# An antibody Fv against the toxin HicA

The target was HicA from Sphingomonadales, the toxin of a bacterial toxin–antitoxin pair. The site was largely helical, combining a hydrophobic patch with acidic side chains and nearby arginines.

Target sequence: MTKIGKLYASVLTNPGGTLNFRDFERLVLAAGFVLMRIRGSHRAYRHAAADRLLVIQPRGKEAKPYQVREFLDMIEEYQLTVED

Starting Fv: VH: EVQLQESGPSLVKPSQTLSLTCSVTGDSVTRKSWSWIRKFPGNKLEYMGYIFQGGNTAYHPSLKSRISITRDTSKNQYYLQLNSVTTEDTATYYCASRSLSVWGAGTTVTVSS VL: DIVLTQSPATLSVTPGDSVSLSCRASQSIGEQLHWYQQKSHESPRLLIKYVTTLQSGIPSRFSGSGSGTDFTLSINSVETEDFGMYFCQQSMDEIGTFGGGTKLEIK

The two are predicted to dock like this:
């Protein structure tokens, strides 16, 4: 299992746990999202299969749990895959 | 397509444990996160809690002391247990996906002596 | 605790009218706001996710707007099939809460 594969599996096991924001961005990119724009700390990502953007921002160095949950919801809703 | 079906008793006595089953068809119970929601008389909805795809649970703070959500991969089912029920637990209980995009038909449970 | 307040509690209209249903949050929830419809003897149905994203199979007469604390569900030209309960729900908390609902009924 790759480093990204292990990270994704750990998030699926405990999505409310601590996740570094840079690691969260790596998962978002690995799921096939493309960064469209940055406004301040807000990063807007688009996926070709999705009809809405994923907008994320750090809380210090950490991901915000509700944004991680939104990302996981988008994976389920649009049947996205995390590239190993 | 994913379908959800609740099953369990329609009548439970006060102080007993309410146990409900949700049967999942069209996907594996371990592939998604699954929730229980209830609607009280008077049309108030409450998100009770859910089980994550990876197996951890999250519960409404007011229910934490008496709620349990579990699953059985071999039966493709997940479960609600609510201990020490009172008449205030009388409601229609729904299983649903965690994001609430898919809902079961609901099952009405009355708590009465 | 994030409280969602829906108003009005009941809205009586004639088919063909256009209506707006309000949901207000006790603190900012960004765009973490979703709308559901529940008709008599049916399960809730997801209408709109994240304020504006209309779900597959939902008629285009439904739309959503707002951000932060003030959110609106709009129905352009109400049809007889639209009568029932409407709920908002937030996903900012780990366990999201619902509003008290608005009953849309025939005048």
């Amino acid at each position: 299992m790759t480093k990204i594969g292990k990270l994704y599996a750990s998030v699926l096991t405990n999505p409310g746990g601590t996740l570094n924001f840079r690691d969260f961005e790596r998962l978002v990119l690995a799921a096939g999202f493309v960064l469209m724009r940055i406004r301040g700390s807000h990063r807007a990502y688009r996926h070709a299969a999705a009809d809405r953007l994923l907008v994320i921002q750090p809380r210090g160095k950490e991901a915000k749990p509700y944004q991680v949950r939104e990302f996981l919801d988008m994976i389920e809703e649009y049947q996205l895959t995390v590239e190993d | 397509e994913v379908q959800l079906q609740e099953s369990g008793p329609s009548l439970v006595k006060p102080s007993q444990t309410l146990s409900l089953t949700c049967s999942v068809t069209g996907d594996s119970v371990t592939r998604k996160s699954w929730s229980w929601i209830r609607k009280f008389p008077g049309n108030k909805l409450e998100y009770m809690g859910y089980i994550f795809q990876g197996g951890n649970t999250a519960y409404h703070p007011s229910l934490k002391s008496r709620i349990s959500i579990t699953r059985d991969t071999s039966k493709n089912q997940y479960y609600l247990q609510l201990n020490s029920v009172t008449t205030e637990d009388t409601a229609t209980y729904y299983c649903a996906s965690r994001s609430l995009s898919v809902w079961g038909a609901g099952t009405t449970v009355t708590v009465s002596s | 605790d994030i409280v969602l307040t829906q108003s009005p509690a009941t809205l009586s209209v004639t088919p063909g009218d256009s209506v707006s249903l309000s949901c207000r949050a006790s603190q900012s929830i960004g765009e973490q706001l979703h709308w559901y419809q529940q008709k008599s003897h049916e399960s809730p149905r997801l209408l709109i996710k994240y304020v504006t994203t209309l779900q597959s199979g939902i008629p285009s007469r439904f739309s959503g707007s707002g951000s932060g604390t003030d959110f609106t569900l709009s129905i352009n030209s109400v049809e007889t099939e639209d009568f029932g309960m409407y709920f908002c729900q937030q996903s900012m908390d780990e366990i999201g809460t619902f509003g008290g609902g608005t009953k849309l009924e025939i005048k």

All structures and outcomes here are computed predictions, untested by experiment. Numbering is sequential along each chain; binder residues are marked VH or VL, and unmarked residues belong to the target. Each design was compared with the parent sequence, the best one up to that point.

## The light chain at Y66 and R69

The first design, VL Q32L with VL T53D, came out far behind in the prediction. VL Q32 in CDR-L1 had rested against Y66 and hydrogen-bonded to E70, while VL T53 in CDR-L2 grazed D51 and R52. Leucine cannot make that bond, but the new complex could not be placed reliably, leaving the cause uncertain.

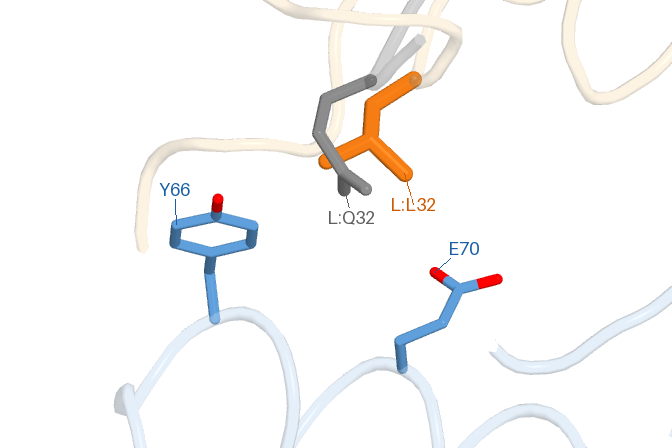
VL Q32L near Y66 and E70, with the old side chain gray, the new one orange and target residues blue. Only one of the repeated predictions is pictured each time, with dashes for its possible hydrogen bonds; the text goes by what most predictions agree on, which may be fewer bonds.

VH S28L, VL M92Y and VL E94T together ranked higher and became the parent sequence. In CDR-L3, VL Y92 kept the methionine's packing against Y66 and its backbone hydrogen bond to R69. VL position 94 still only brushed R69, and VH position 28 stayed off the target, so the contacts did not explain the gain.

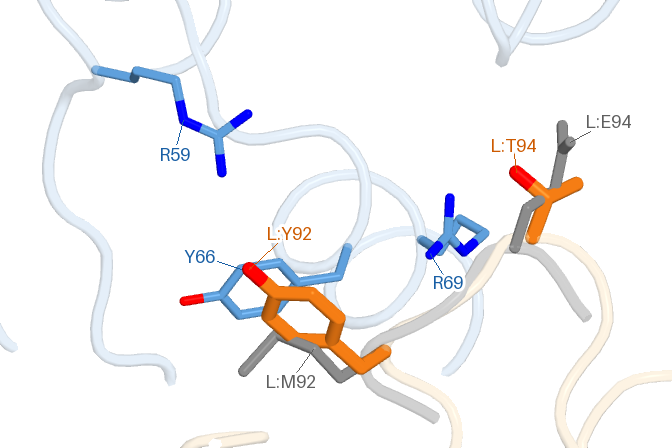
VL M92Y and VL E94T with R59, Y66 and R69.

## The acidic helix and its flanks

VH Q53V with VH R98K was predicted to bind better, and both were carried forward. In CDR-H3, lysine preserved the salt bridge to D73 without the arginine's close approach to R69, plausibly easing repulsion. VH V53 touched L12 more lightly than the glutamine had. Elsewhere, VL T94 gained a hydrogen bond to R69, while VH K32 and VH S99 lost their packing against E76 and D73, respectively.

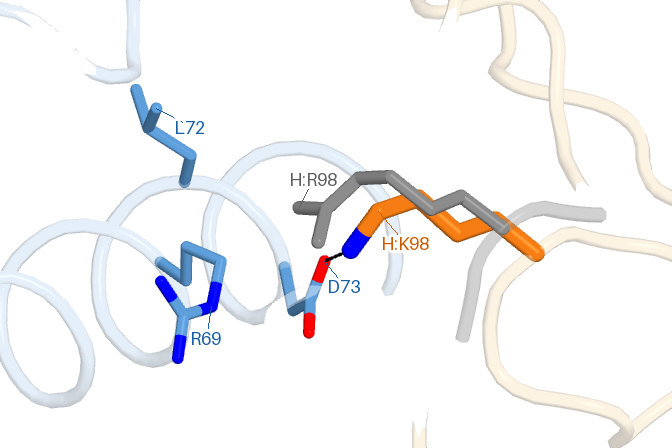
VH R98K with R69, L72 and D73.

Combining VH K32H and VH Y50W was computed to be unfavorable. VH K32 had skimmed E76 and Q79, whereas histidine reached only E76, and tryptophan lost the tyrosine's faint contact with R69. Such marginal contacts offered little explanation.

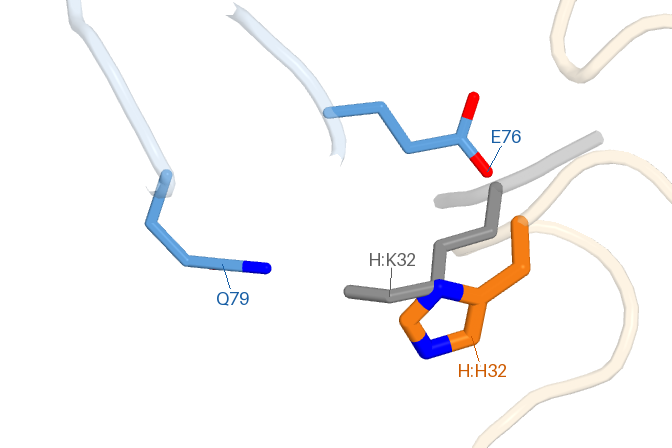
VH K32H with E76 and Q79.

The design carrying VL Q32K, VL Q55K and VL D93W ranked far lower. VL K32 hardly reached E70, despite its complementary charge, and gave up the glutamine's hydrogen bond and Y66 packing. The other two lost light contacts with E77 and R69. VL Y50 and VL Y92 stopped packing against E70 and Y66, while VL K49 gained a salt bridge to D51 and VL Y50 a hydrogen bond to R52, suggesting a shifted light chain.

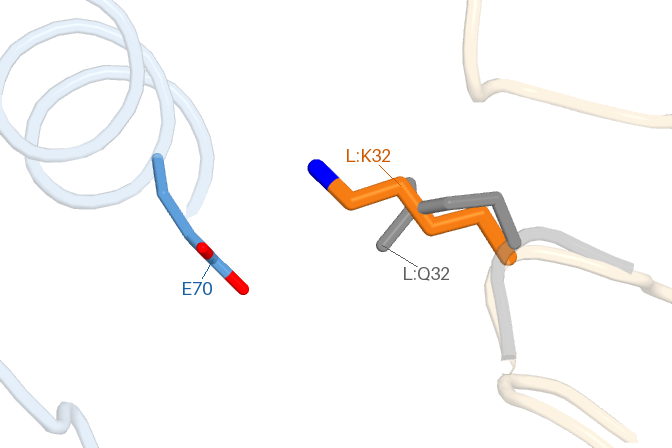
VL Q32K near E70, with the old binder laid onto the new pose.

## Aromatic contacts on both chains

VH Y50W paired with VH F52Y came out behind in the prediction. VH Y52 lay against L12, P15 and L72 just as phenylalanine had, and VH W50 again lost touch with R69. The tryptophan had now appeared in two lower-ranked designs, though a hydroxyl in a hydrophobic patch may also have been costly.

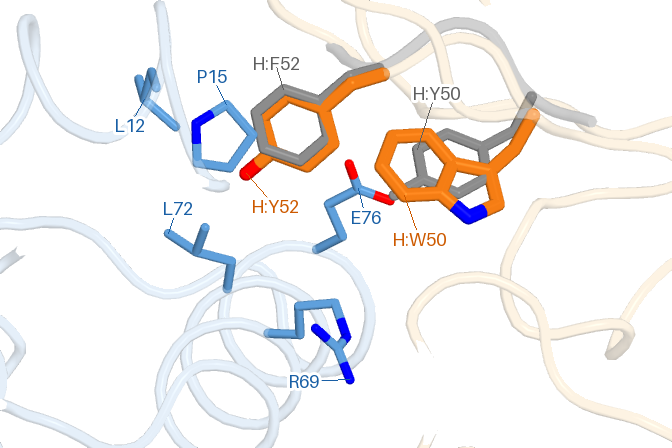
VH F52Y and VH Y50W with L12, P15, R69, L72 and E76.

With VL Y50H and VL Y92A, the Fv was predicted to bind far worse. One tyrosine had lain against R52 and E70, the other against Y66. No dependable binding mode emerged, perhaps because both surfaces shrank at once.

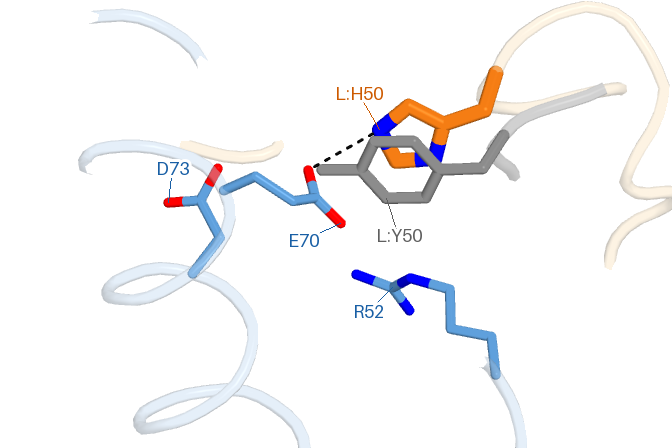
VL Y50H with R52, E70 and D73.

The combination of VH G54A, VL Y92Q and VL T94S was computed to be strongly unfavorable. Alanine added packing against L12 and T13, and glutamine retained the tyrosine's contacts with Y66 and R69. VL S94 still lay against R69 but lacked the threonine's hydrogen bond, one possible contributor to the drop.

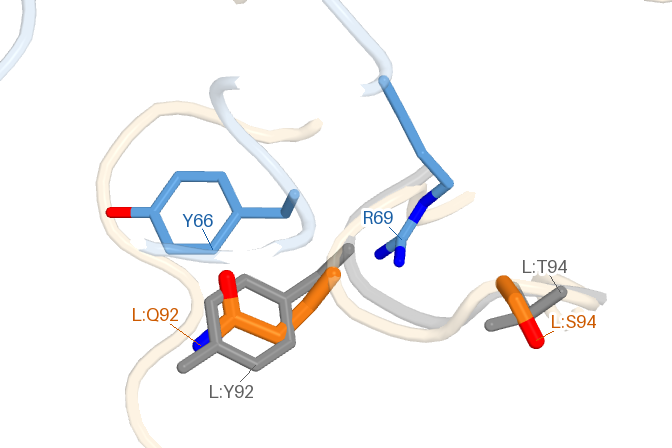
VL Y92Q and VL T94S with Y66 and R69.

VH K32Y with the reversion VL Y92M ranked about level, leaving the parent sequence unchanged. VH Y32 turned glancing contacts into packing against E76 and a hydrogen bond to Q79, and methionine held the same Y66 and R69 contacts as tyrosine. The mutations may have offset each other, or each may have mattered little.

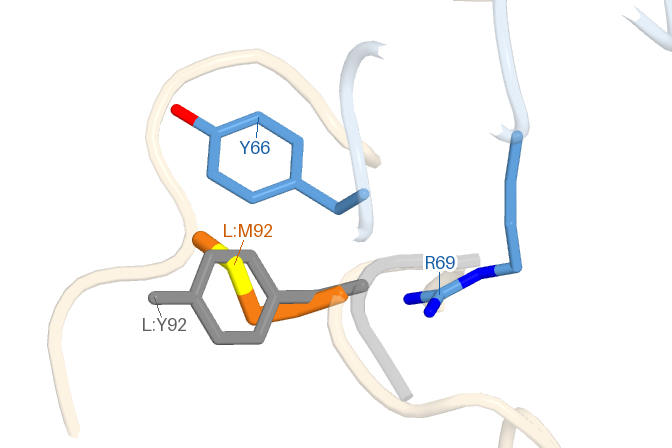
VL Y92M with Y66 and R69.

A design with VH S33N, VL T53K and VL Y92F fell far behind in the prediction, and its placement was uncertain. VH S33 in CDR-H1 had hydrogen-bonded to E76 through both backbone and side chain, a geometry asparagine might disturb. Lysine also put positive charge where threonine had skirted R52, and phenylalanine removed a hydroxyl from the ring against Y66.

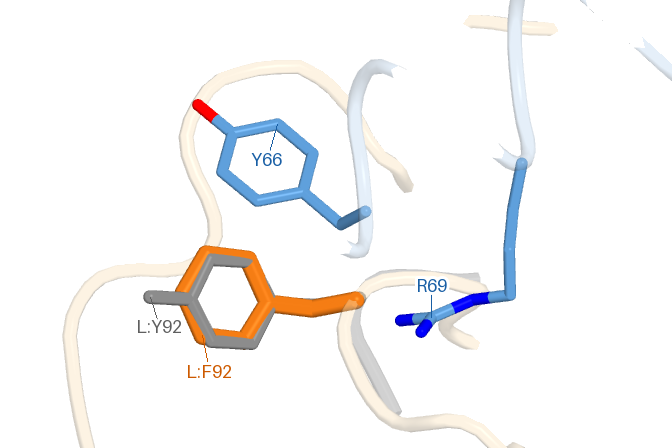
VL Y92F with Y66 and R69.

## CDR-H2 and CDR-L3

Mutating CDR-H2 with VH Y50L, VH F52I and VH N56Q gave a design that ranked far lower. Isoleucine kept P15 but lost L12 and L72, suggesting that a ring was needed to span the patch. The longer glutamine lost the asparagine's hydrogen bond to the T13 backbone, and leucine no longer reached R69.

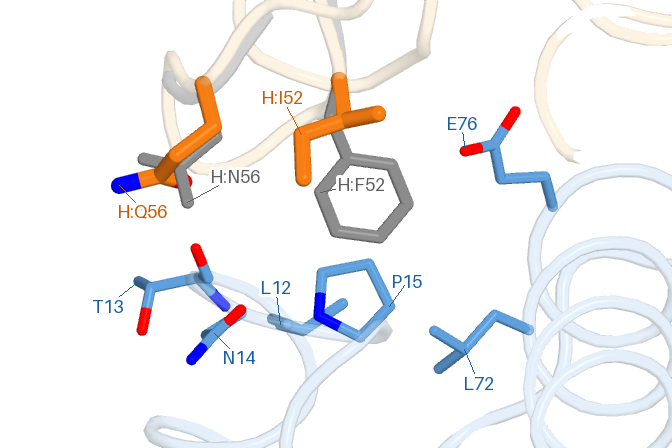
VH F52I and VH N56Q with L12, T13, N14, P15, L72 and E76.

VH G54Y and VL S91D were jointly computed to be unfavorable. Tyrosine packed against L12, which glycine had only grazed. Where serine had brushed Y66 and R69, however, aspartate brought negative charge near D73, and VL Q32 lost its hydrogen bond to E70.

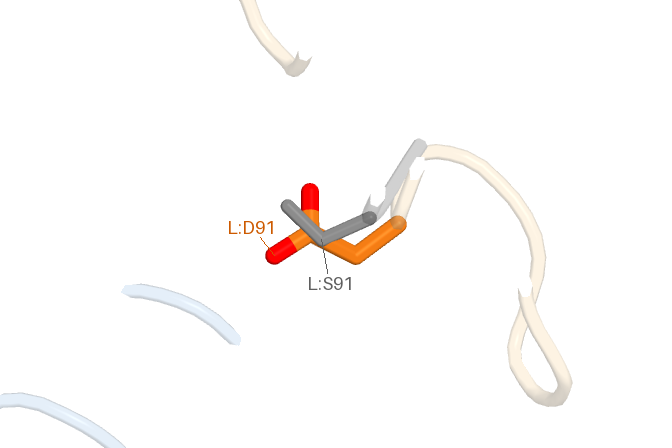
VL S91D, with no target residue close enough to be drawn.

The pair VL S91T and VL Y92N was predicted to bind far worse. A branched threonine replaced the lightly contacting serine, and a short amide replaced the ring against Y66. Either could have unsettled CDR-L3, but the model was too uncertain to show how.

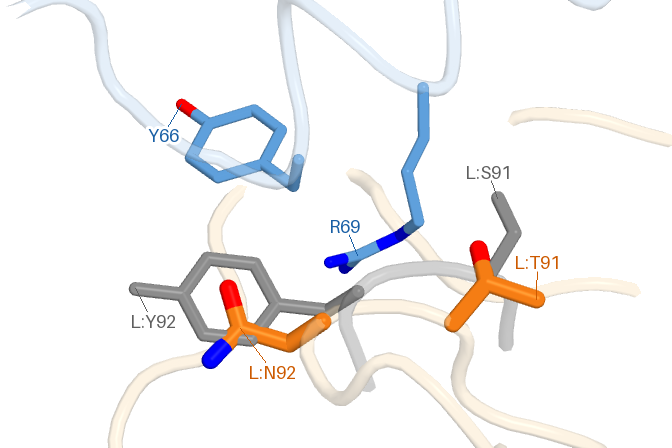
VL Y92N and VL S91T with Y66 and R69.

VH Y50E, VL D93Y and VL T94N came out far behind in the prediction. VL N94 lost the hydrogen bond to R69, VL Y93 touched that arginine as lightly as aspartate had, and VH E50 lost contact with it. Although VH V53 settled against L12, VH F52 left L12 and L72, and the salt bridge from framework residue VL K49 to E77 broke.

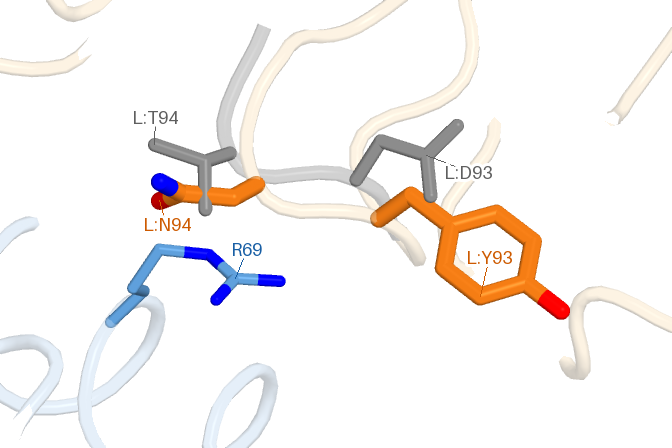
VL T94N and VL D93Y with R69.

Pairing VH N56G with VL S91D gave a lower rank. Glycine gave up the hydrogen bond to the T13 backbone. VL D91 gained a backbone hydrogen bond to R69 but again sat near D73, and the links from VL Q32 to E70 and VL K49 to E77 disappeared. Both designs with this aspartate were consistent with charge repulsion.

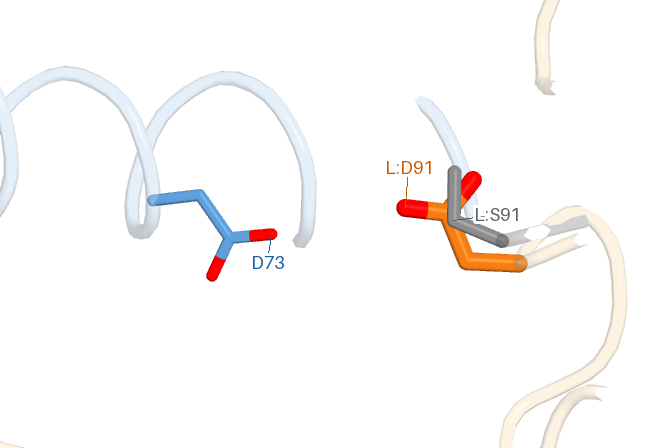
VL S91D with D73.

## The edge at E70 and R52

VL Q32Y with VL D93Q was computed to be strongly unfavorable. Tyrosine kept the Y66 packing and E70 hydrogen bond and added packing against E70, while VL position 93 still only grazed R69. The contacts did not account for so large a loss.

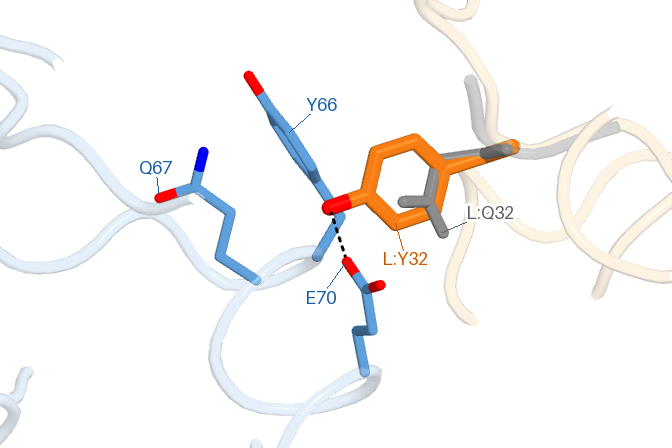
VL Q32Y with Y66, Q67 and E70.

VH S99T and VL T53Y came out ahead in the prediction and joined the parent sequence. VH T99 packed against D73, where serine had made no lasting contact, and VL Y53 turned a glancing approach into packing against R52. An aromatic ring suits arginine's flat guanidinium group, though either mutation could have supplied the gain.

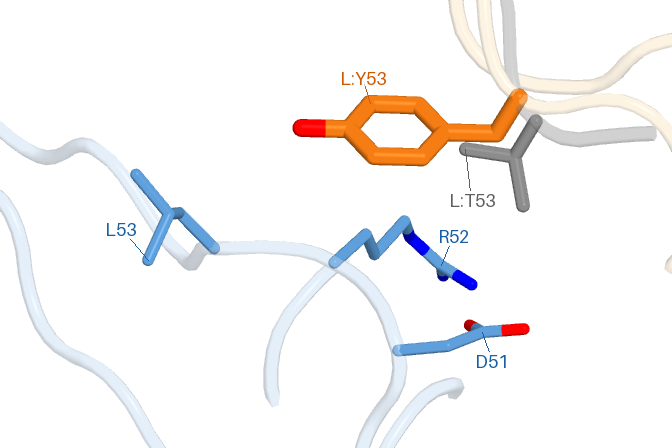
VL T53Y with D51, R52 and L53.

VL G30D with the reversion VL Y53T ranked about the same and was not kept. Aspartate packed against and hydrogen-bonded to Y66, which glycine had not reached. Threonine gave up the R52 packing, while VL K49 no longer sat near that like charge, so gains and losses may have balanced.

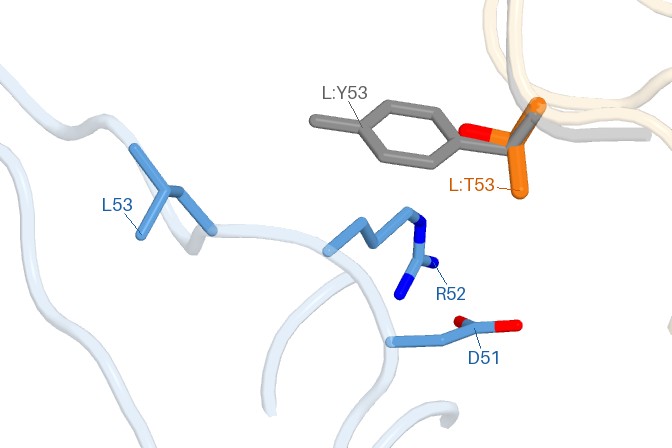
VL Y53T with D51, R52 and L53.

## The whole interface

The best design carried VH S28L, Q53V, R98K and S99T, and VL T53Y, M92Y and E94T. It ranked far higher than the start, with a confidently predicted interface.

Final Fv: VH: EVQLQESGPSLVKPSQTLSLTCSVTGDLVTRKSWSWIRKFPGNKLEYMGYIFVGGNTAYHPSLKSRISITRDTSKNQYYLQLNSVTTEDTATYYCASKTLSVWGAGTTVTVSS VL: DIVLTQSPATLSVTPGDSVSLSCRASQSIGEQLHWYQQKSHESPRLLIKYVTYLQSGIPSRFSGSGSGTDFTLSINSVETEDFGMYFCQQSYDTIGTFGGGTKLEIK

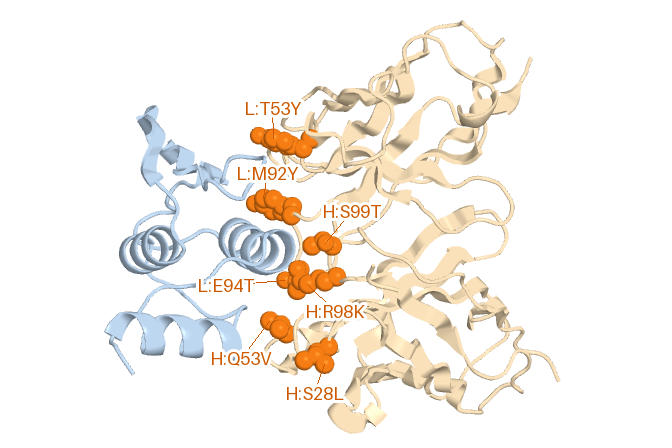
The final complex, with the target pale blue, the binder pale orange and side chains that differ from the start as orange spheres.

Since every design combined mutations, preferences at single positions remain inferences. On the heavy chain, the predictions favored VH F52 across L12, P15 and L72, short hydrogen-bonding side chains at VH N56 and VH S33 for T13 and E76, and VH K98 and VH T99 against D73.

On the light chain, they favored VL Q32 for E70 and Y66, VL K49 for E77, tyrosines at VL positions 50 and 53 against R52, and tyrosine or possibly methionine at VL position 92 against Y66. R69 was held by the CDR-L3 backbone at VL Y92 and VL D93, and by VL T94. The predictions argued against negative charge near D73, replacing VL Q32 or VH Y50, and small or polar substitutes for VL Y92.